# Editing a minibinder against a DUF1273 protein

The target is a DUF1273 domain-containing protein from Bacteroidales.

Target sequence: MNYNMNETMAFTGHRSIAPSKAGQIRQNVRKQIKDLYIKGIRFYLCGMALGFDMLAAEEVLALKETLPSLKLIAVIPFTNQSNRWNHRDQERYRKILELADDTIVLSDVYFSGCYLARNDYMISHSAGVVAYFDGSPKGGTFYTIRKARGKGKNILNLFT

Starting binder sequence: DKEKKRKELEKEVKDVAEYLKVSKKAFKEAKEKGDEDKVQENEQLIIYYPAELPMTIIKLEKL

Predicted complex (target, then binder):
């Protein structure tokens, strides 16, 4: 798929979402996608990790029915990223990938650094980041946001 | 100015060292709990954070 970086945002967020907060987070993601669509954003890069990534991917897919130019691009660090997840999460992952507009697989095999390489790819190919990040200076989301800021990318954090 | 930039780079070195320490602690805790996702996440951070330091040090030397 050919896409314009200036019309593209990437998702990054925590791998664990409290069930009691999921509904509000979905509403916030949906509102942000609609606002960005008005501003010309058409493409969303998603790393398809557990938690925020898949939640946000599902909201993009739902909005495609009313926002026809909206596209979801899965960016996968290695073939079979979900193999070690529980069955329910594997099924959710597979279902999202079936409906995605494109899938980019960066490596055929796992290697040390593949998750961060996937995040670097998404940051380099987007105008900014839609994030779900509690501000704690730890974990991969913090690393990704720190890198995005270092590259001057816009950060739209949905955590409240 | 050069002094402000020097302090920013020195803070970056200190901050990266702290992020590495936090990642190592999180790695050990994740292994004890059997949380494979967090094991993999922190393993990569343990590799990536130290890799940033040589570039920051080079920038400091040029000041």

All structures and binding outcomes here are computational predictions; none comes from an experiment.

## 1. Positions 13, 36, 44 and 48

What happens when the starting binder, our first reference, takes valine 13 to isoleucine, glutamate 36 to isoleucine, glutamine 44 to glutamate and tyrosine 48 to histidine?

Prediction: This mutant is less likely to bind, by the model. Position 13 lies in the binder's first helix and the others in its second. Neither design can be placed reliably on the target, so contacts cannot explain the result. The starting design remains the reference.

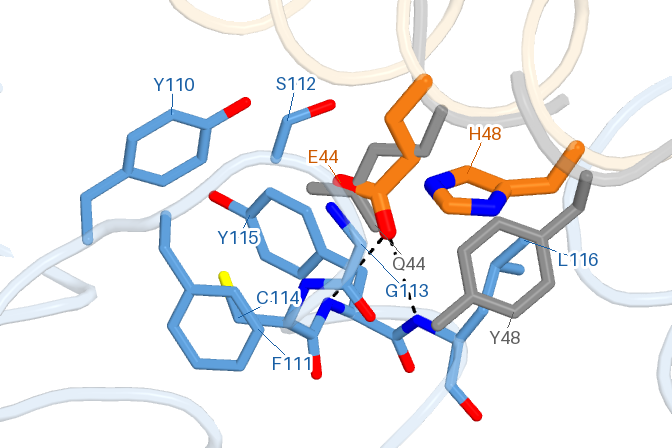
Glutamine 44 to glutamate and tyrosine 48 to histidine, with old side chains in gray, new ones in orange and target residues Tyr110 through Leu116 in blue. Only one of the repeated predictions is pictured each time, with dashes for its possible hydrogen bonds; the text counts only contacts that most of the models share.

## 2. Positions 41 and 61

How does the binder respond to glutamate 41 to leucine and glutamate 61 to alanine, both in the second helix?

Prediction: The pair is predicted to strengthen binding greatly, and the binder now takes a well-defined position. Its Leu41 rests against target Tyr115, Gly139 and Gly140, while Ala61 makes no lasting contact. An aromatic ring and the exposed backbone of glycines plausibly suit leucine better than a charged group that is costly to bury. Leu41 is thus the likelier cause, though neither edit is tested alone. This mutant becomes the reference.

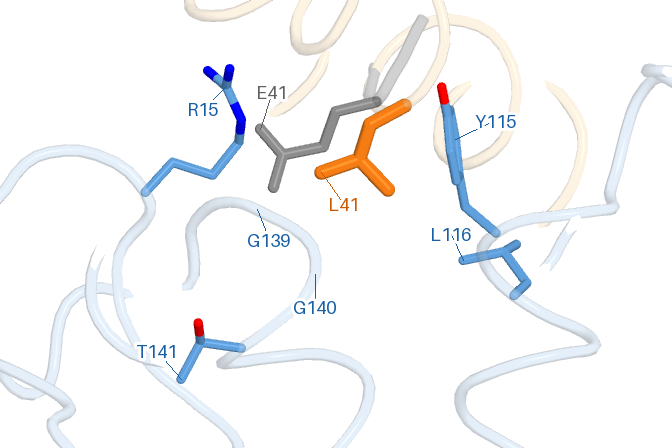
Glutamate 41 to leucine, with target residues including Tyr115, Gly139 and Gly140.

## 3. Position 14

What does lysine 14 to proline do in the first helix?

Prediction: It is predicted to be strongly deleterious. Binder Lys14 has no persistent target contact, yet the mutant can no longer be placed with confidence. Proline lacks the backbone NH needed for helical hydrogen bonding, so it probably disturbs the binder's fold. The reference stays.

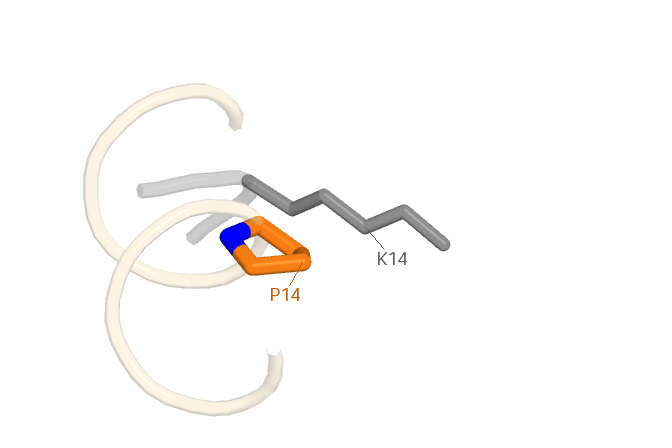
Lysine 14 to proline, laid onto the reference pose, with no target residue close enough to draw.

## 4. Position 38

What follows from lysine 38 to methionine in the second helix?

Prediction: The edit is predicted to be beneficial. Binder Lys38 lies against target Arg15 and hydrogen-bonds to Ser16; methionine keeps only the Arg15 contact. Next door, binder Asp37 trades its hydrogen bond to target Tyr115 for a salt bridge with Arg84 and a hydrogen bond to Trp85. Removing a positive charge beside an arginine may relieve repulsion and let this stretch settle differently. Met38 joins the reference.

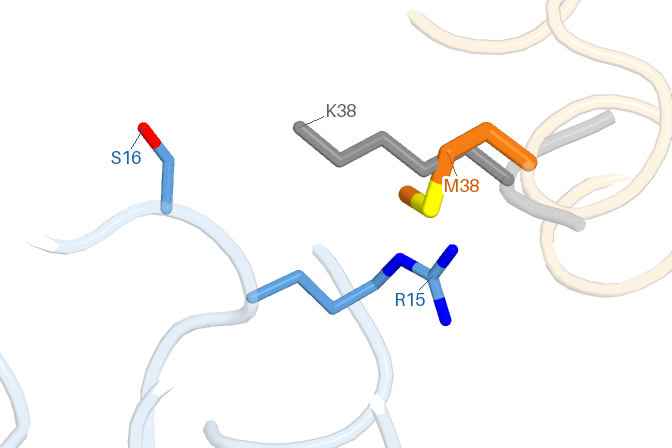
Lysine 38 to methionine, beside target Arg15 and Ser16.

## 5. Position 44

How does glutamine 44 to glutamate fare as a single edit?

Prediction: The model makes this mutant more likely to bind. From the second helix, binder Gln44 already hydrogen-bonds to target Tyr110 and the backbone of Gly113, Cys114 and Tyr115. Glutamate keeps these bonds, adds one to the backbone of target Leu116 and also packs against Tyr110.

These backbone groups lie at the start of a target helix, where exposed NH groups typically welcome a negative charge, a likely reason for the gain. The same edit was part of unsuccessful mutant 1, which shows that a group's outcome need not apply to each member. Glu44 is carried forward.

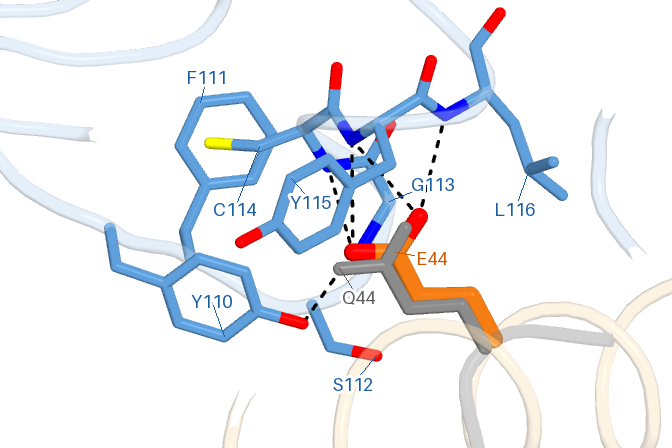
Glutamine 44 to glutamate, with target residues Tyr110 through Leu116.

## 6. Positions 26, 36, 45 and 52

What is the combined effect of alanine 26 to leucine, glutamate 36 to histidine, leucine 45 to arginine and glutamate 52 to glycine?

Prediction: Together they are predicted to weaken binding sharply, leaving no dependable binding geometry. In the reference, binder Ala26 has no stable target partner, Glu36 touches target Arg84, Leu45 nestles against target Leu116, Gly139 and Tyr143, and Glu52 forms a salt bridge with target Arg146.

Arginine at 45 would push a charge into a largely nonpolar patch, while glycine at 52 would remove the salt bridge and could loosen the helix. Either might matter, but the edits are not separated. None is kept.

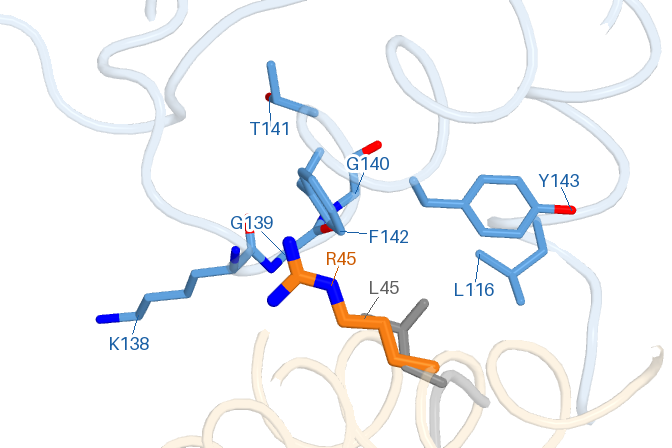
Leucine 45 to arginine, laid onto the reference pose, with target residues including Leu116, Gly139 and Tyr143.

## 7. Position 22

What comes of valine 22 to isoleucine in the first helix?

Prediction: The edit is predicted to be neutral. Both side chains lean on target Pro137 and Lys138, so the extra carbon finds no new partner. Elsewhere, binder Leu41 loses its contact with target Gly139. The reference keeps valine.

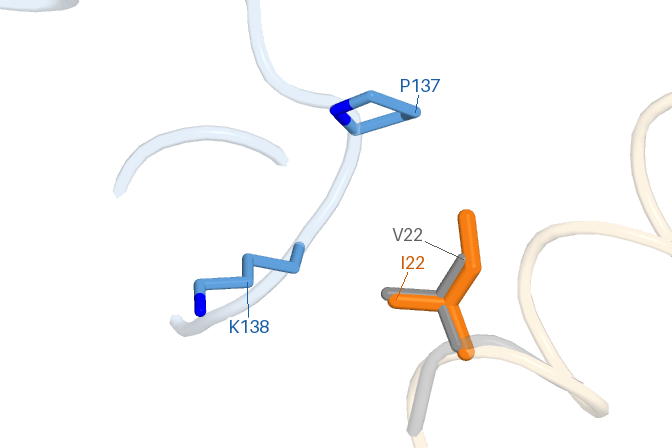
Valine 22 to isoleucine, beside target Pro137 and Lys138.

## 8. Positions 22, 26, 36 and 48

What if valine 22 to isoleucine comes with alanine 26 to glutamate, glutamate 36 to isoleucine and tyrosine 48 to histidine?

Prediction: This combination is predicted to strengthen binding. Binder Ile22 still meets target Pro137 and Lys138, and Glu26 now reaches that lysine, possibly helped by their opposite charges. Binder Ile36 lies against target Arg84, as glutamate did. Binder His48 keeps tyrosine's contacts with target Leu116 and Tyr143 but loses the one with Lys147.

Since Ile22 alone is neutral, the gain probably involves the other edits, though none can be singled out. All four enter the reference.

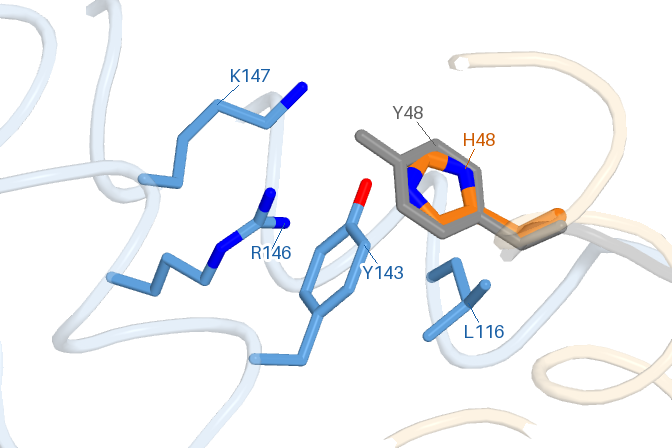
Tyrosine 48 to histidine, with target Leu116, Tyr143, Arg146 and Lys147.

## 9. Position 14

How does lysine 14 to proline behave in the present reference?

Prediction: Binding is predicted to weaken, though less severely than in mutant 3. Neither residue holds a target contact, so strain in the first helix is again the likely explanation. Lysine stays.

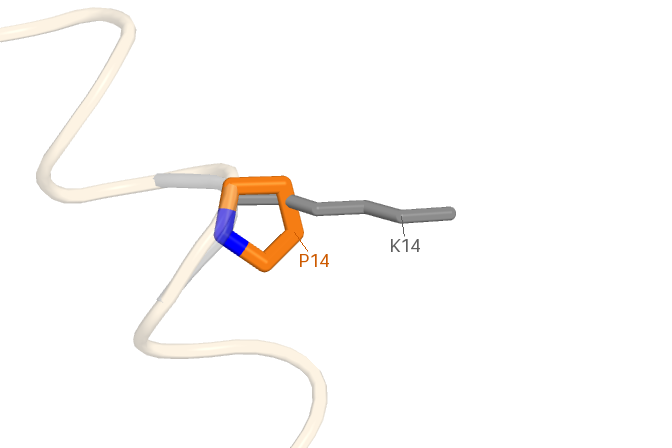
Lysine 14 to proline, with no target residue within drawing range.

## 10. Position 11

What does lysine 11 to glutamine change?

Prediction: The mutant is about as likely to bind as the reference, by the model. This first-helix position engages the target with neither side chain, and its charge appears dispensable. The edit is not kept.

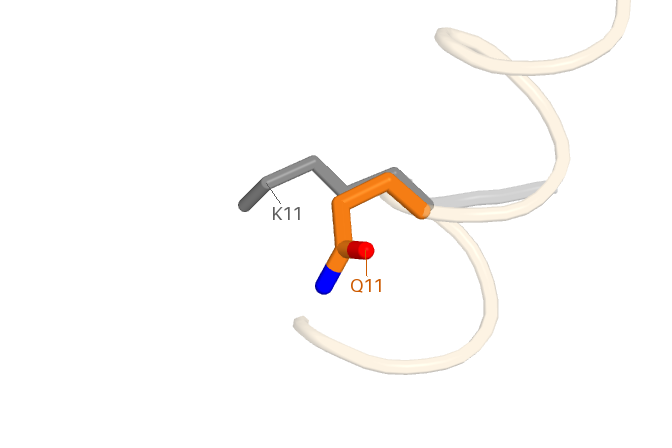
Lysine 11 to glutamine, with no target residue near enough to show.

## 11. Position 5

How does the binder take lysine 5 to arginine?

Prediction: A neutral effect is predicted. The swap preserves a positive charge early in the first helix, where neither residue has a regular target partner. The reference is unchanged.

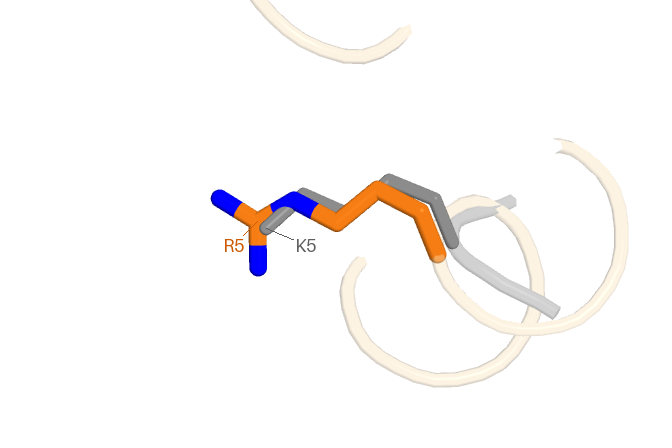
Lysine 5 to arginine, with no target residue in view.

## 12. Position 18

What results from glutamate 18 to leucine in the first helix?

Prediction: Predicted binding stays about the same. This is the substitution made at position 41, but here leucine, like the glutamate it replaces, finds no lasting target contact. Added hydrophobicity seems to need a surface to cover. The edit is dropped.

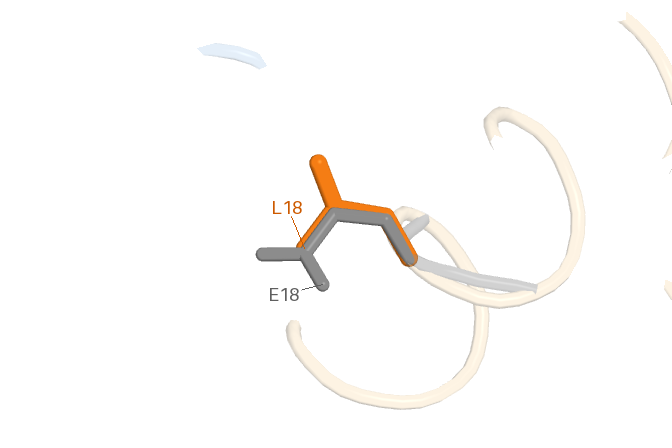
Glutamate 18 to leucine, with no target residue close enough to draw.

## 13. Positions 7 and 11

What happens when lysine 7 to alanine accompanies lysine 11 to glutamine?

Prediction: The pair is predicted to be neutral. Both edits remove positive charge from the first helix, at positions that lack stable target contacts before and after. Neither is carried forward.

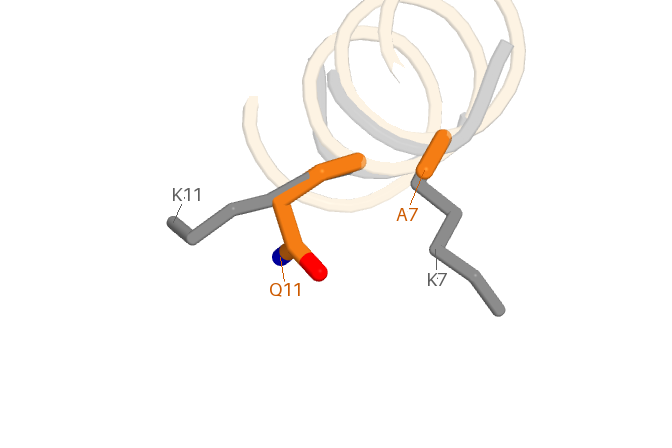
Lysine 7 to alanine and lysine 11 to glutamine, with no target residue nearby to show.

## 14. Position 58

How does isoleucine 58 to glutamate affect the design?

Prediction: The model finds binding neither more nor less likely. The chemical change is substantial, but it falls late in the second helix, where neither side chain holds on to the target. The reference retains isoleucine.

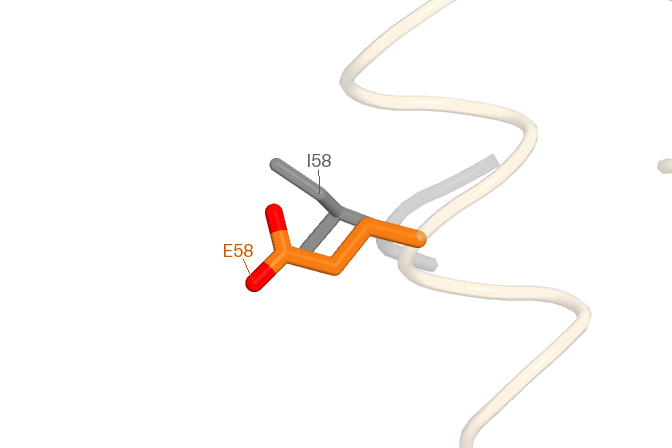
Isoleucine 58 to glutamate, with no target residue within drawing range.

## 15. Position 29

What does reversing a charge, glutamate 29 to lysine, do?

Prediction: It leaves predicted binding essentially unchanged. Neither residue makes a consistent target contact from this first-helix site, which may be why either charge is tolerated. Glutamate stays.

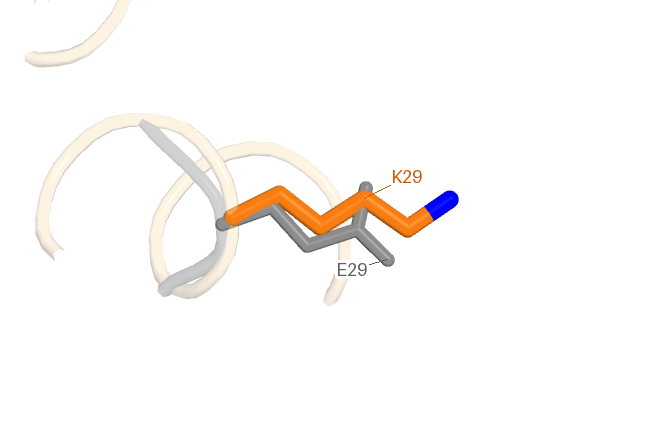
Glutamate 29 to lysine, with no target residue in view.

## 16. Positions 5 and 32

What follows from lysine 5 to arginine together with glutamate 32 to glycine?

Prediction: These edits are predicted to be neutral. Both first-helix positions remain without persistent target contacts. Glycine can destabilize a helix, but no such cost shows here. The reference stands.

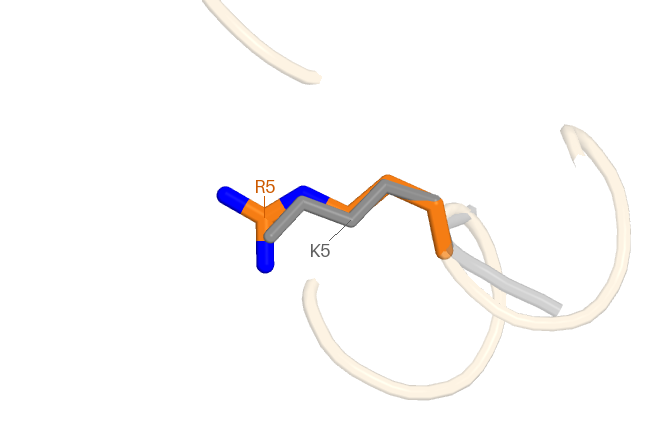
Lysine 5 to arginine, with no target residue near enough to show.

## What the predictions favor

The best design is mutant 8, which has a confidently modelled interface and is predicted to be far more likely to bind than the start. It carries Ile22, Glu26, Ile36, Met38, Leu41, Glu44, His48 and Ala61.

Final binder sequence: DKEKKRKELEKEVKDVAEYLKISKKEFKEAKEKGDIDMVQLNEELIIHYPAELPMTIIKLAKL

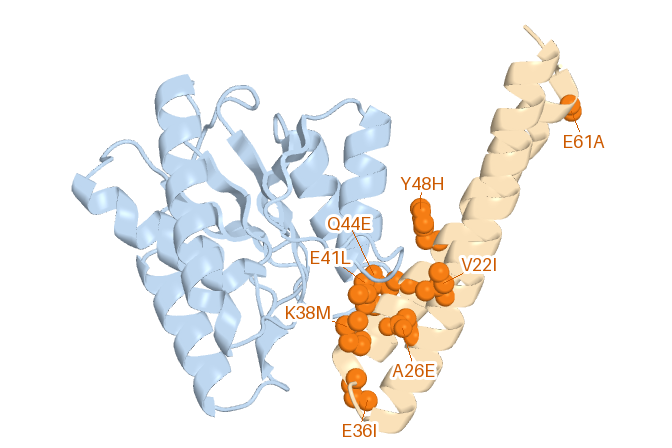
The whole final complex, with the target in pale blue, the binder in pale orange and side chains that differ from the start as orange spheres.

The binder's second helix carries most of the interface. At its center, the predictions favor glutamate at 44, bonding to target Tyr110 and the backbone from Gly113 to Leu116. Beside it they favor nonpolar packing: binder Leu41 against target Tyr115, Gly139 and Gly140, and binder Leu45 and the His48 ring against target Leu116 and Tyr143. Binder Gln40 adds contact with target Tyr110.

Around this center the target is positively charged, and the favored design answers with acidic or uncharged side chains. Binder Asp37 pairs with target Arg15 and Arg84, and Glu52 with target Arg146, while binder Met38 and Ile36 rest against target Arg15 and Arg84, respectively. From the first helix, Tyr19 covers target Pro137, Phe142 and Arg146, and binder Ile22 and Glu26 meet target Lys138. Only Met38 and Glu44 show gains as single edits; the other preferences are inferred from grouped edits and modelled contacts.

The predictions argue against proline at binder position 14, against lysine at 38 and, less certainly, against arginine at 45 or losing the acid at 52. The other substitutions tested by themselves away from the interface bring no predicted gain.